How does a small helical protein grip a site made of loops and short stretches of helix, where greasy side chains lie among glycines and charged groups? Nonpolar surface is worth covering, but any polar group buried with it needs a partner to replace the water it loses. That is the problem posed by a TlpA family protein disulfide reductase from a Gammaproteobacteria bacterium, here the target of an 86-residue minibinder.

Target sequence: MTERMRARWGGAALAGLLAVAGTVSAATELEGQDAPDFVLKSVSGKNLRLSEYRGDVVMLSFWASWCGECRAQLEHLGAMRERYRDAGIELLAVSLDQSARQASEGSAGARYPVLHDAGGEVGRLYDVTTMPVMVLIDRGGVVREVFEGFRRGNDEQYLTEVRALLRE

Starting binder sequence: MSSSSATSVRELQDSENLQEFLEEFRDFLRRNGRSVGEDLEEVTDNFYEFIEERFPDGFDTEENQQIVFRVYNSGQFKRFIARERQ

The predicted pose of the binder on its target:
């Protein structure tokens, strides 16, 4: 029980290192700023660094295997990634699951990089306190929009915003 | 408002209820001879174990799991962890 529950909750706690003193801005306050850089290990075992995707429009998704809205959002983002793959888009799906096993099993069949935030540090860096969150990053590495939650009409918004950024 | 033990994780969204829960969490740690945890994995293990003990239905729905995730990442919980590590 505990391992299963622990693995389903991606635990983004950085107790004692609250350098931004509980005033860490909601992810939407990142809009217009350089996306905070990080390195995470993918479920396939490779280390991936966000800043190495400069030149691509990046859809940075925060999800967990227990989150049905996250999985629905990822289906749309994955389809968009496949559609615009040759235009310079990438989807980085960051799992906040407690275990790499849950992240791997919850992302079976994904054709995009799935990363595991095992320590929860990246989720905290982006101030992810609810899920899903998708951070849209332009080719220069600047956060252009943050989508919190997934609701009717978001898929059309994603498409509109992504196409605009791809034309830059 | 009379302070009583929360009966569901939804009630932890209230600061007074969360504070009482955290005092119960401290008691849980002490009776098991544990620190709150020296790294995030240990803190997570202890916290989720106590949630499961305290709220048997706490992970039954996605809504409840979102709430527990929000509590774990709350400023109030972060301050509690910082205090316990001293």
């Amino acid at each position: 029980m505990t391992e299963r529950m622990r693995a389903r909750w991606g635990g983004a706690a950085l107790a004692g290192l609250l350098a931004v003193a509980g005033t860490v801005s909601a992810a939407t306050e990142l809009e217009g700023q350089d996306a905070p850089d990080f390195v995470l290990k993918s479920v396939s075992g490779k280390n991936l660094r966000l800043s190495e995707y400069r030149g691509d429009v990046v859809m940075l998704s925060f999800w967990a295997s227990w989150c049905g809205e996250c999985r629905a959002q990822l289906e749309h983002l994955g389809a968009m990634r496949e559609r615009y793959r040759d235009a310079g888009i990438e989807l980085l799906a960051v799992s906040l699951d407690q275990s790499a096993r849950q992240a791997s099993e919850g992302s079976a069949g994904a054709r995009y990089p799935v990363l595991h935030d095992a320590g929860g540090e990246v989720g905290r860096l982006y101030d992810v306190t609810t899920m899903p969150v998708m951070v849209l990053i332009d080719r220069g590495g600047v956060v252009r929009e943050v989508f919190e939650g997934f609701r009717r009409g978001n898929d059309e918004q994603y498409l509109t915003e992504v196409r605009a950024l791809l034309r830059e | 408002m009379s302070s009583s033990s929360a009966t569901s994780v939804r009630e932890l969204q209230d600061s007074e209820n969360l504070q009482e829960f955290l005092e119960e969490f401290r008691d849980f740690l002490r009776r098991n001879g544990r620190s709150v945890g020296e790294d995030l994995e240990e803190v997570t293990d202890n916290f989720y174990e106590f949630i499961e003990e305290r709220f048997p239905d706490g992970f039954d729905t996605e809504e409840n799991q979102q709430i527990v995730f929000r509590v774990y990442n709350s400023g109030q919980f972060k301050r509690f962890i910082a205090r316990e590590r001293q």

All structures and outcomes here are computed rather than measured, so they are plausible predictions that remain untested. Each swap is made in the working design, the best binder so far, and judged against it. The starting binder has no reliably modelled position on the target.

## Design 1: E62H

What happens when histidine replaces a glutamate in the binder's fourth helix? E62H is predicted to weaken binding, and the swap is dropped. It removes a negative charge, but neither version can be placed on the target with confidence, so no contact explains the loss.

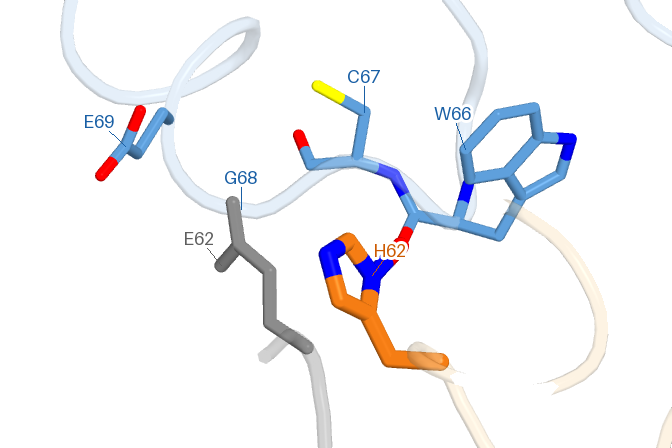
E62H near target W66, C67, G68 and E69, with the old side chain gray, the new one orange and target residues blue. In every panel, a dashed line is a polar contact in that particular model; the text follows the consensus of the predictions, so the two can differ.

## Design 2: E62R

How does arginine fare at the same position? E62R scores below the working design. The charge is now reversed and the placement is still uncertain. Together, the two losses hint that the acidic side chain is useful here.

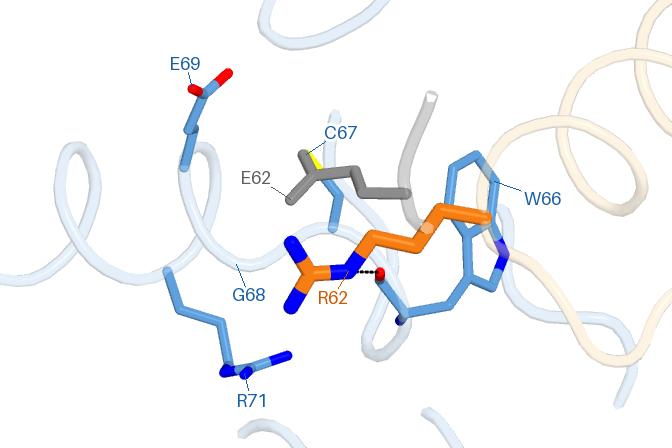
E62R with target W66, C67, G68, E69 and R71.

## Design 3: Y48E

What follows from putting glutamate in place of a tyrosine in the binder's third helix? Predicted affinity falls with Y48E, so tyrosine stays. Losing the ring could cost packing within the binder or against the target, but there is no dependable complex to tell these apart.

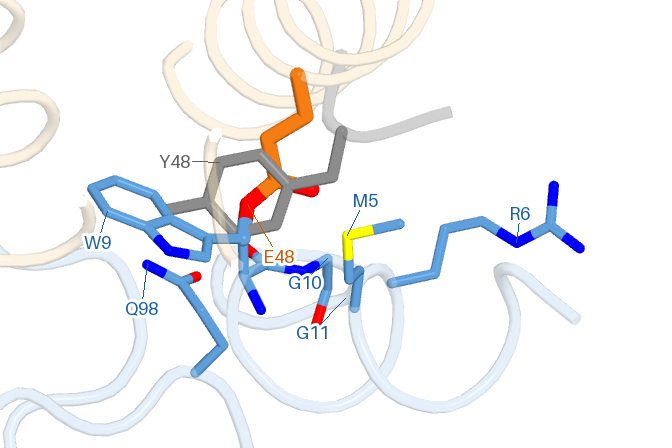
Y48E with target residues including R6, W9 and Q98.

## Design 4: F69W

How does a larger aromatic ring affect the fourth helix? F69W is expected to reduce affinity and is set aside. Tryptophan adds bulk and a polar NH group, though with neither binder settling on the target, the cause remains open.

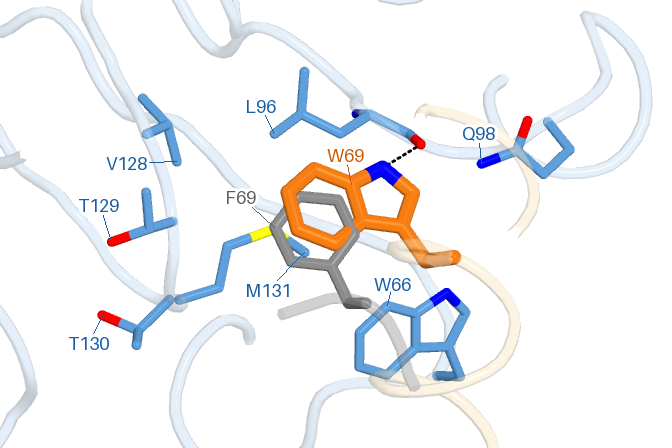
F69W among target residues including W66, L96, V128 and M131.

## Design 5: N73E

What does an acid do in place of the asparagine one helical turn further on? The N73E design is predicted to bind worse. A neutral amide gives way to a longer, charged side chain, again without trustworthy contacts to interpret. The starting sequence remains the working design.

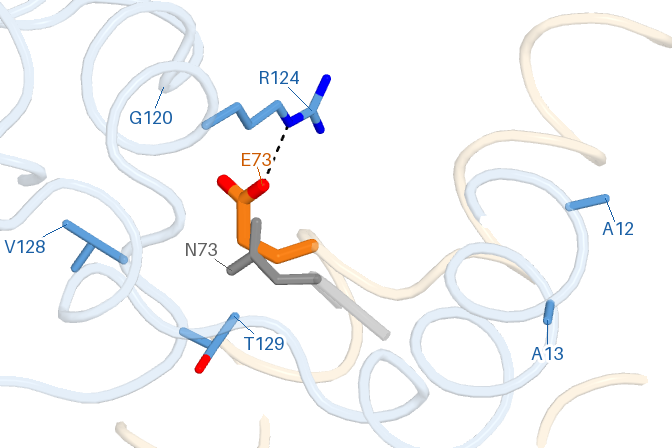
N73E with target residues including G120, R124 and T129.

## Design 6: Q65H

What comes of exchanging a fourth-helix glutamine for histidine? Q65H is expected to enhance affinity, and it enters the working design. For the first time the binder takes up a well-defined position, with H65 resting against target W66. A flat imidazole ring plausibly suits the broad face of tryptophan better than a flexible glutamine does.

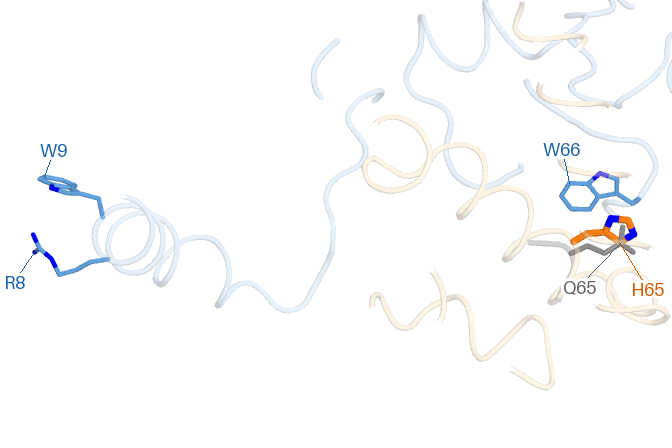
Q65H with target R8, W9 and W66.

## Design 7: F69H

What does histidine do at binder position 69? Predicted affinity falls sharply with F69H. In the working design, F69 nestles among target W66, L96, V128, T129, T130 and M131, whereas the variant loses its defined position altogether. A smaller, more polar ring is probably a poor match for this largely nonpolar patch.

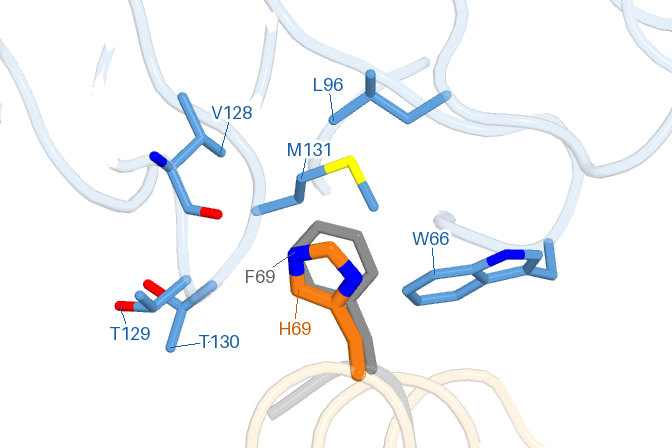
F69H overlaid on the earlier pose, with target W66, L96 and V128 through M131.

## Design 8: F69D

And how does aspartate compare with that phenylalanine? F69D scores far below the working design. The ring that touches the patch is gone, and the binder again cannot be placed reliably. A short carboxylate would cover little surface and be costly to strip of water. F69 stays, apparently offering both suitable size and low polarity.

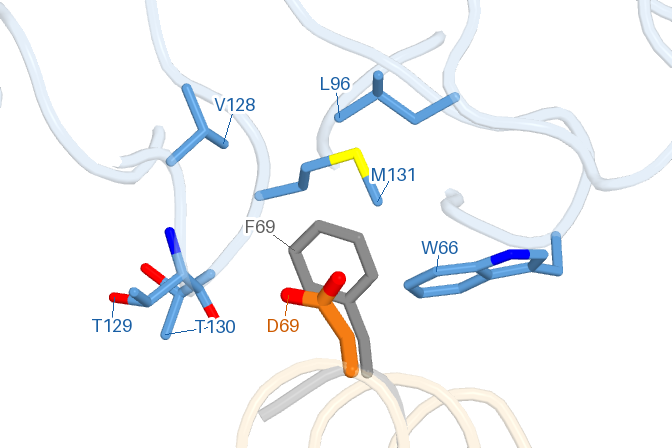
F69D overlaid on the earlier pose, with target W66, L96 and V128 through M131.

## Design 9: G58A

Does it matter if a glycine in a binder loop becomes alanine? G58A is predicted to strengthen binding and is carried forward. Neither residue keeps up any contact with the target, so the interface does not explain the gain. Alanine may restrict the loop's flexibility, but that is conjecture.

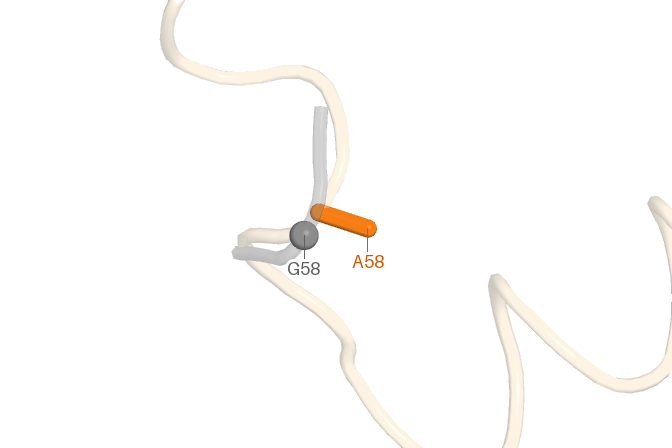
G58A, with no target residue near enough to be drawn.

## Design 10: N73M

What is the effect of methionine in place of binder N73? Predicted affinity rises, and N73M joins the working design. Asparagine hydrogen-bonds to target R124 and touches T129, while methionine lies against G120, G123 and R124. Glycines leave the target's backbone exposed, and a flexible nonpolar chain may cover it well enough to outweigh the lost bond.

The change also spreads. Binder T44 now meets target Q98, binder Y72 shifts its packing from target R124 to G119, and binder L40 and K78 let go of R124. Some of the gain may come from this rearrangement.

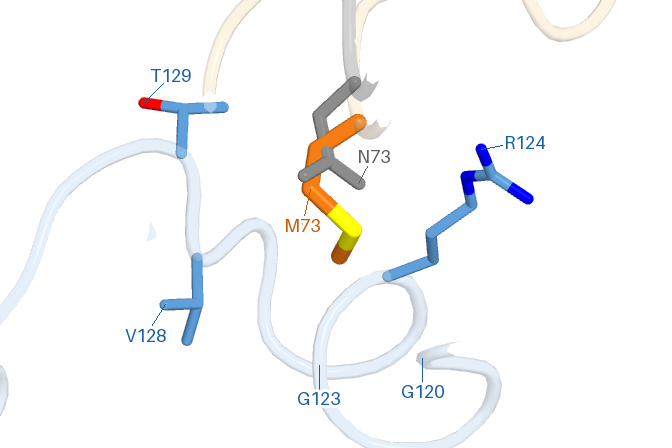
N73M with target G120, G123, R124, V128 and T129.

## Design 11: Q66E

What if binder Q66 keeps its shape but gains a negative charge? Q66E is predicted to weaken binding and is not kept. Glutamine touches target W66 and M131 and hydrogen-bonds to the M131 backbone, but glutamate retains only the W66 contact. Binder F69 also loses touch with target V128 and T130, which suggests that a charge here disturbs the neighboring nonpolar packing.

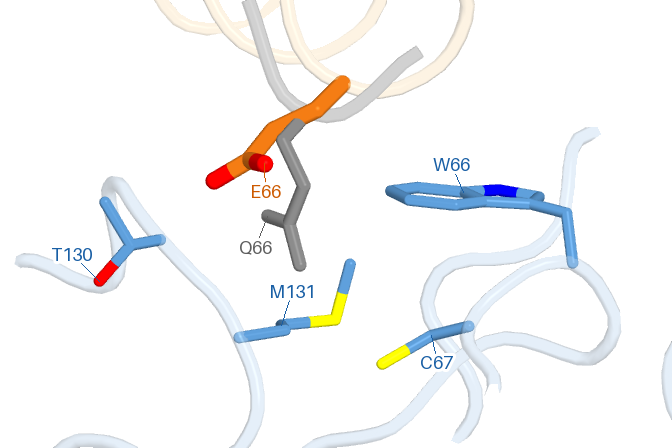
Q66E with target W66, C67, T130 and M131.

## Design 12: M73I

How does isoleucine, another hydrophobic residue, compare with binder M73? The M73I design is predicted to bind far worse, so methionine remains. Isoleucine still meets target R124 but misses G120 and G123. It is shorter and branches next to the backbone, so reach and shape seem to matter beyond greasiness alone.

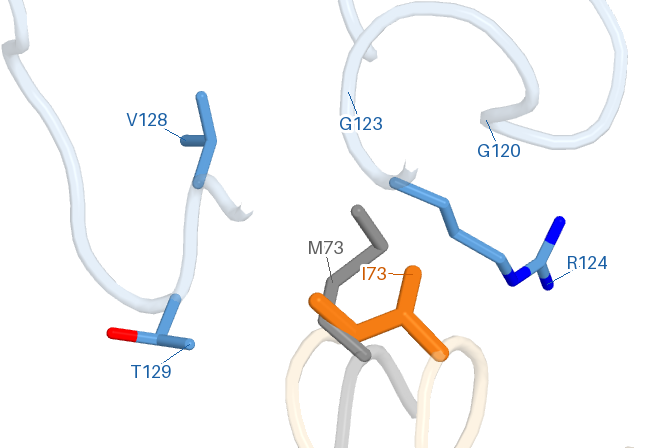
M73I with target G120, G123, R124, V128 and T129.

## Design 13: Q66L

What happens with leucine at binder position 66? Q66L leaves predicted affinity about the same, and the working design keeps glutamine. Leucine holds on to target W66 and trades M131, including the backbone hydrogen bond, for T130. Meanwhile binder R70 gains a hydrogen bond to target T130, and binder Y72 leans on target R124. These gains may offset the loss, implying that charge, more than the missing bond alone, is the trouble with Q66E.

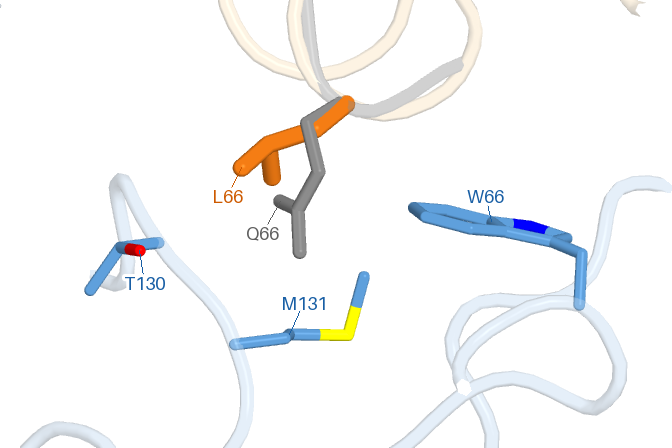
Q66L with target W66, T130 and M131, the old binder overlaid on the new pose.

## Design 14: L40F

What does an aromatic ring do in place of a leucine in the third helix? L40F scores about level with the working design and is not adopted. Both side chains rest on target G119 and E121, so the extra bulk finds no new partner.

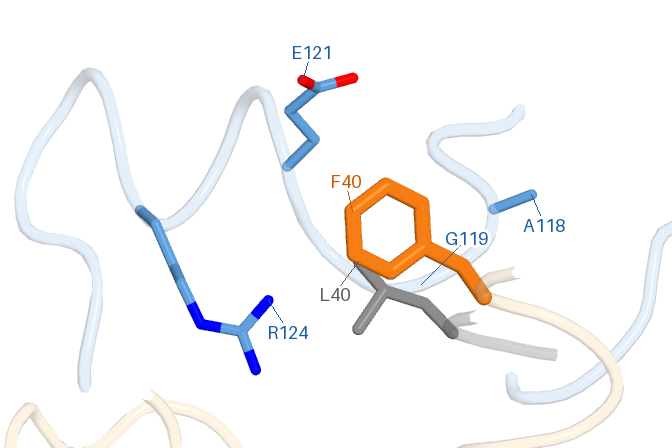
L40F with target A118, G119, E121 and R124.

## Design 15: E62M

How does uncharged methionine perform at binder position 62? E62M is expected to reduce affinity, and glutamate stays. Both residues touch target W66 and C67, but methionine gives up a hydrogen bond to the backbone of target G68 for a contact with E69. The carboxylate probably accepts that bond from a backbone NH, a role that added packing does not appear to replace.

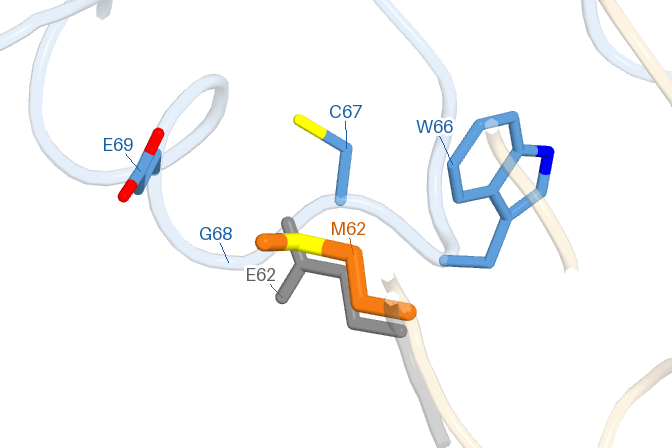
E62M with target W66, C67, G68 and E69.

## Design 16: T44M

What about methionine in place of a third-helix threonine? Predicted affinity rises greatly, and T44M is carried forward. Threonine touches only target Q98, whereas methionine reaches G119 as well. Binder D45 also gains a hydrogen bond to Q98, although binder M73 slips off target G120. The longer chain plausibly bridges two target loops, and methionine's greater tendency to form helices may contribute too.

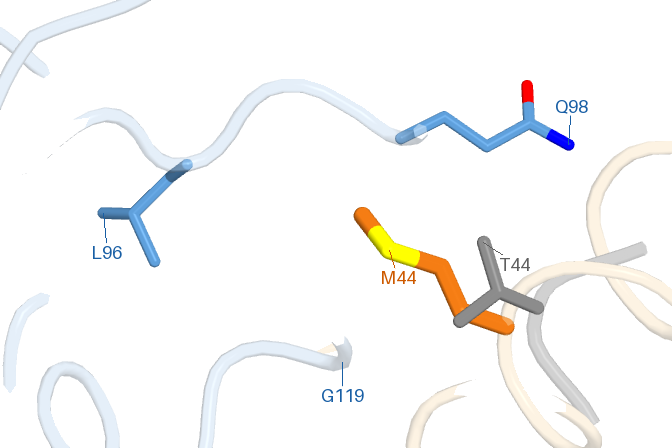
T44M with target L96, Q98 and G119.

## Design 17: E62K

What does lysine do in place of binder E62 in this updated design? E62K is predicted to weaken binding and is discarded. Glutamate's packing against target W66 and C67 and its bond to the G68 backbone give way to a mere graze of W66 and G68. Binder Q66 picks up target T130, but binder F69 loses V128 and T130. Charged lysine cannot accept a hydrogen bond, which fits the idea that this position prefers a strong acceptor.

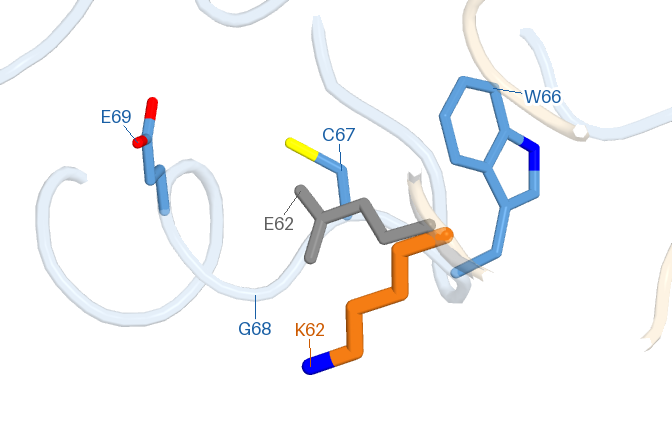
E62K with target W66, C67, G68 and E69.

## What this target wants from a binder

The best design overall carries T44M+G58A+Q65H+N73M. It is predicted to bind far better than the start, and its interface is modelled with confidence.

Final binder sequence: MSSSSATSVRELQDSENLQEFLEEFRDFLRRNGRSVGEDLEEVMDNFYEFIEERFPDAFDTEENHQIVFRVYMSGQFKRFIARERQ

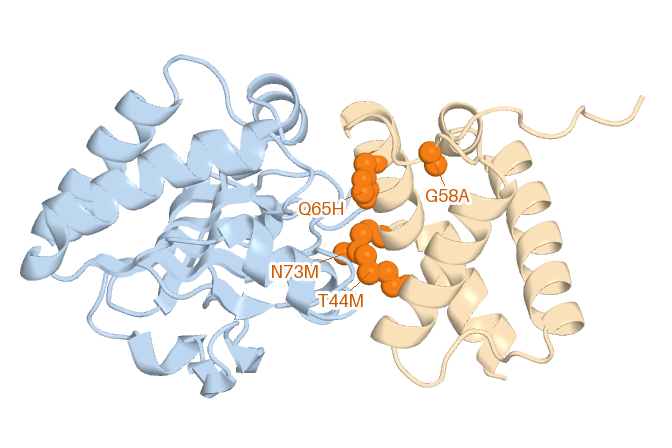
The final complex, with the target pale blue, the binder pale orange and the side chains changed by T44M+G58A+Q65H+N73M as orange spheres.

The predictions favor an interface carried by the binder's third and fourth helices, with phenylalanine at position 69 against target W66, L96 and the V128 to M131 loop. Around target W66, they favor histidine at binder position 65, which both packs and hydrogen-bonds there in the final model, and glutamate at 62 to engage the target's G68 backbone. Binder position 66 accepts either glutamine or leucine, both uncharged.

Along the target's glycine-rich stretch, long, flexible methionines fare best among the residues tried: binder M44 spans target Q98 and G119, and binder M73 finishes against G123, R124 and T129. In support, binder D45 and Y48 meet target Q98, binder E41 touches target A118, and binder Y72 hydrogen-bonds with target G119 and R124. Leucine and phenylalanine serve about equally at binder position 40, and alanine is preferred to glycine at 58 despite making no lasting contact.

The swaps to avoid in the binder, by these predictions, are a larger ring or a polar residue at 69, isoleucine at 73, glutamate at 48, 66 or 73, and histidine, arginine, lysine or methionine in place of E62.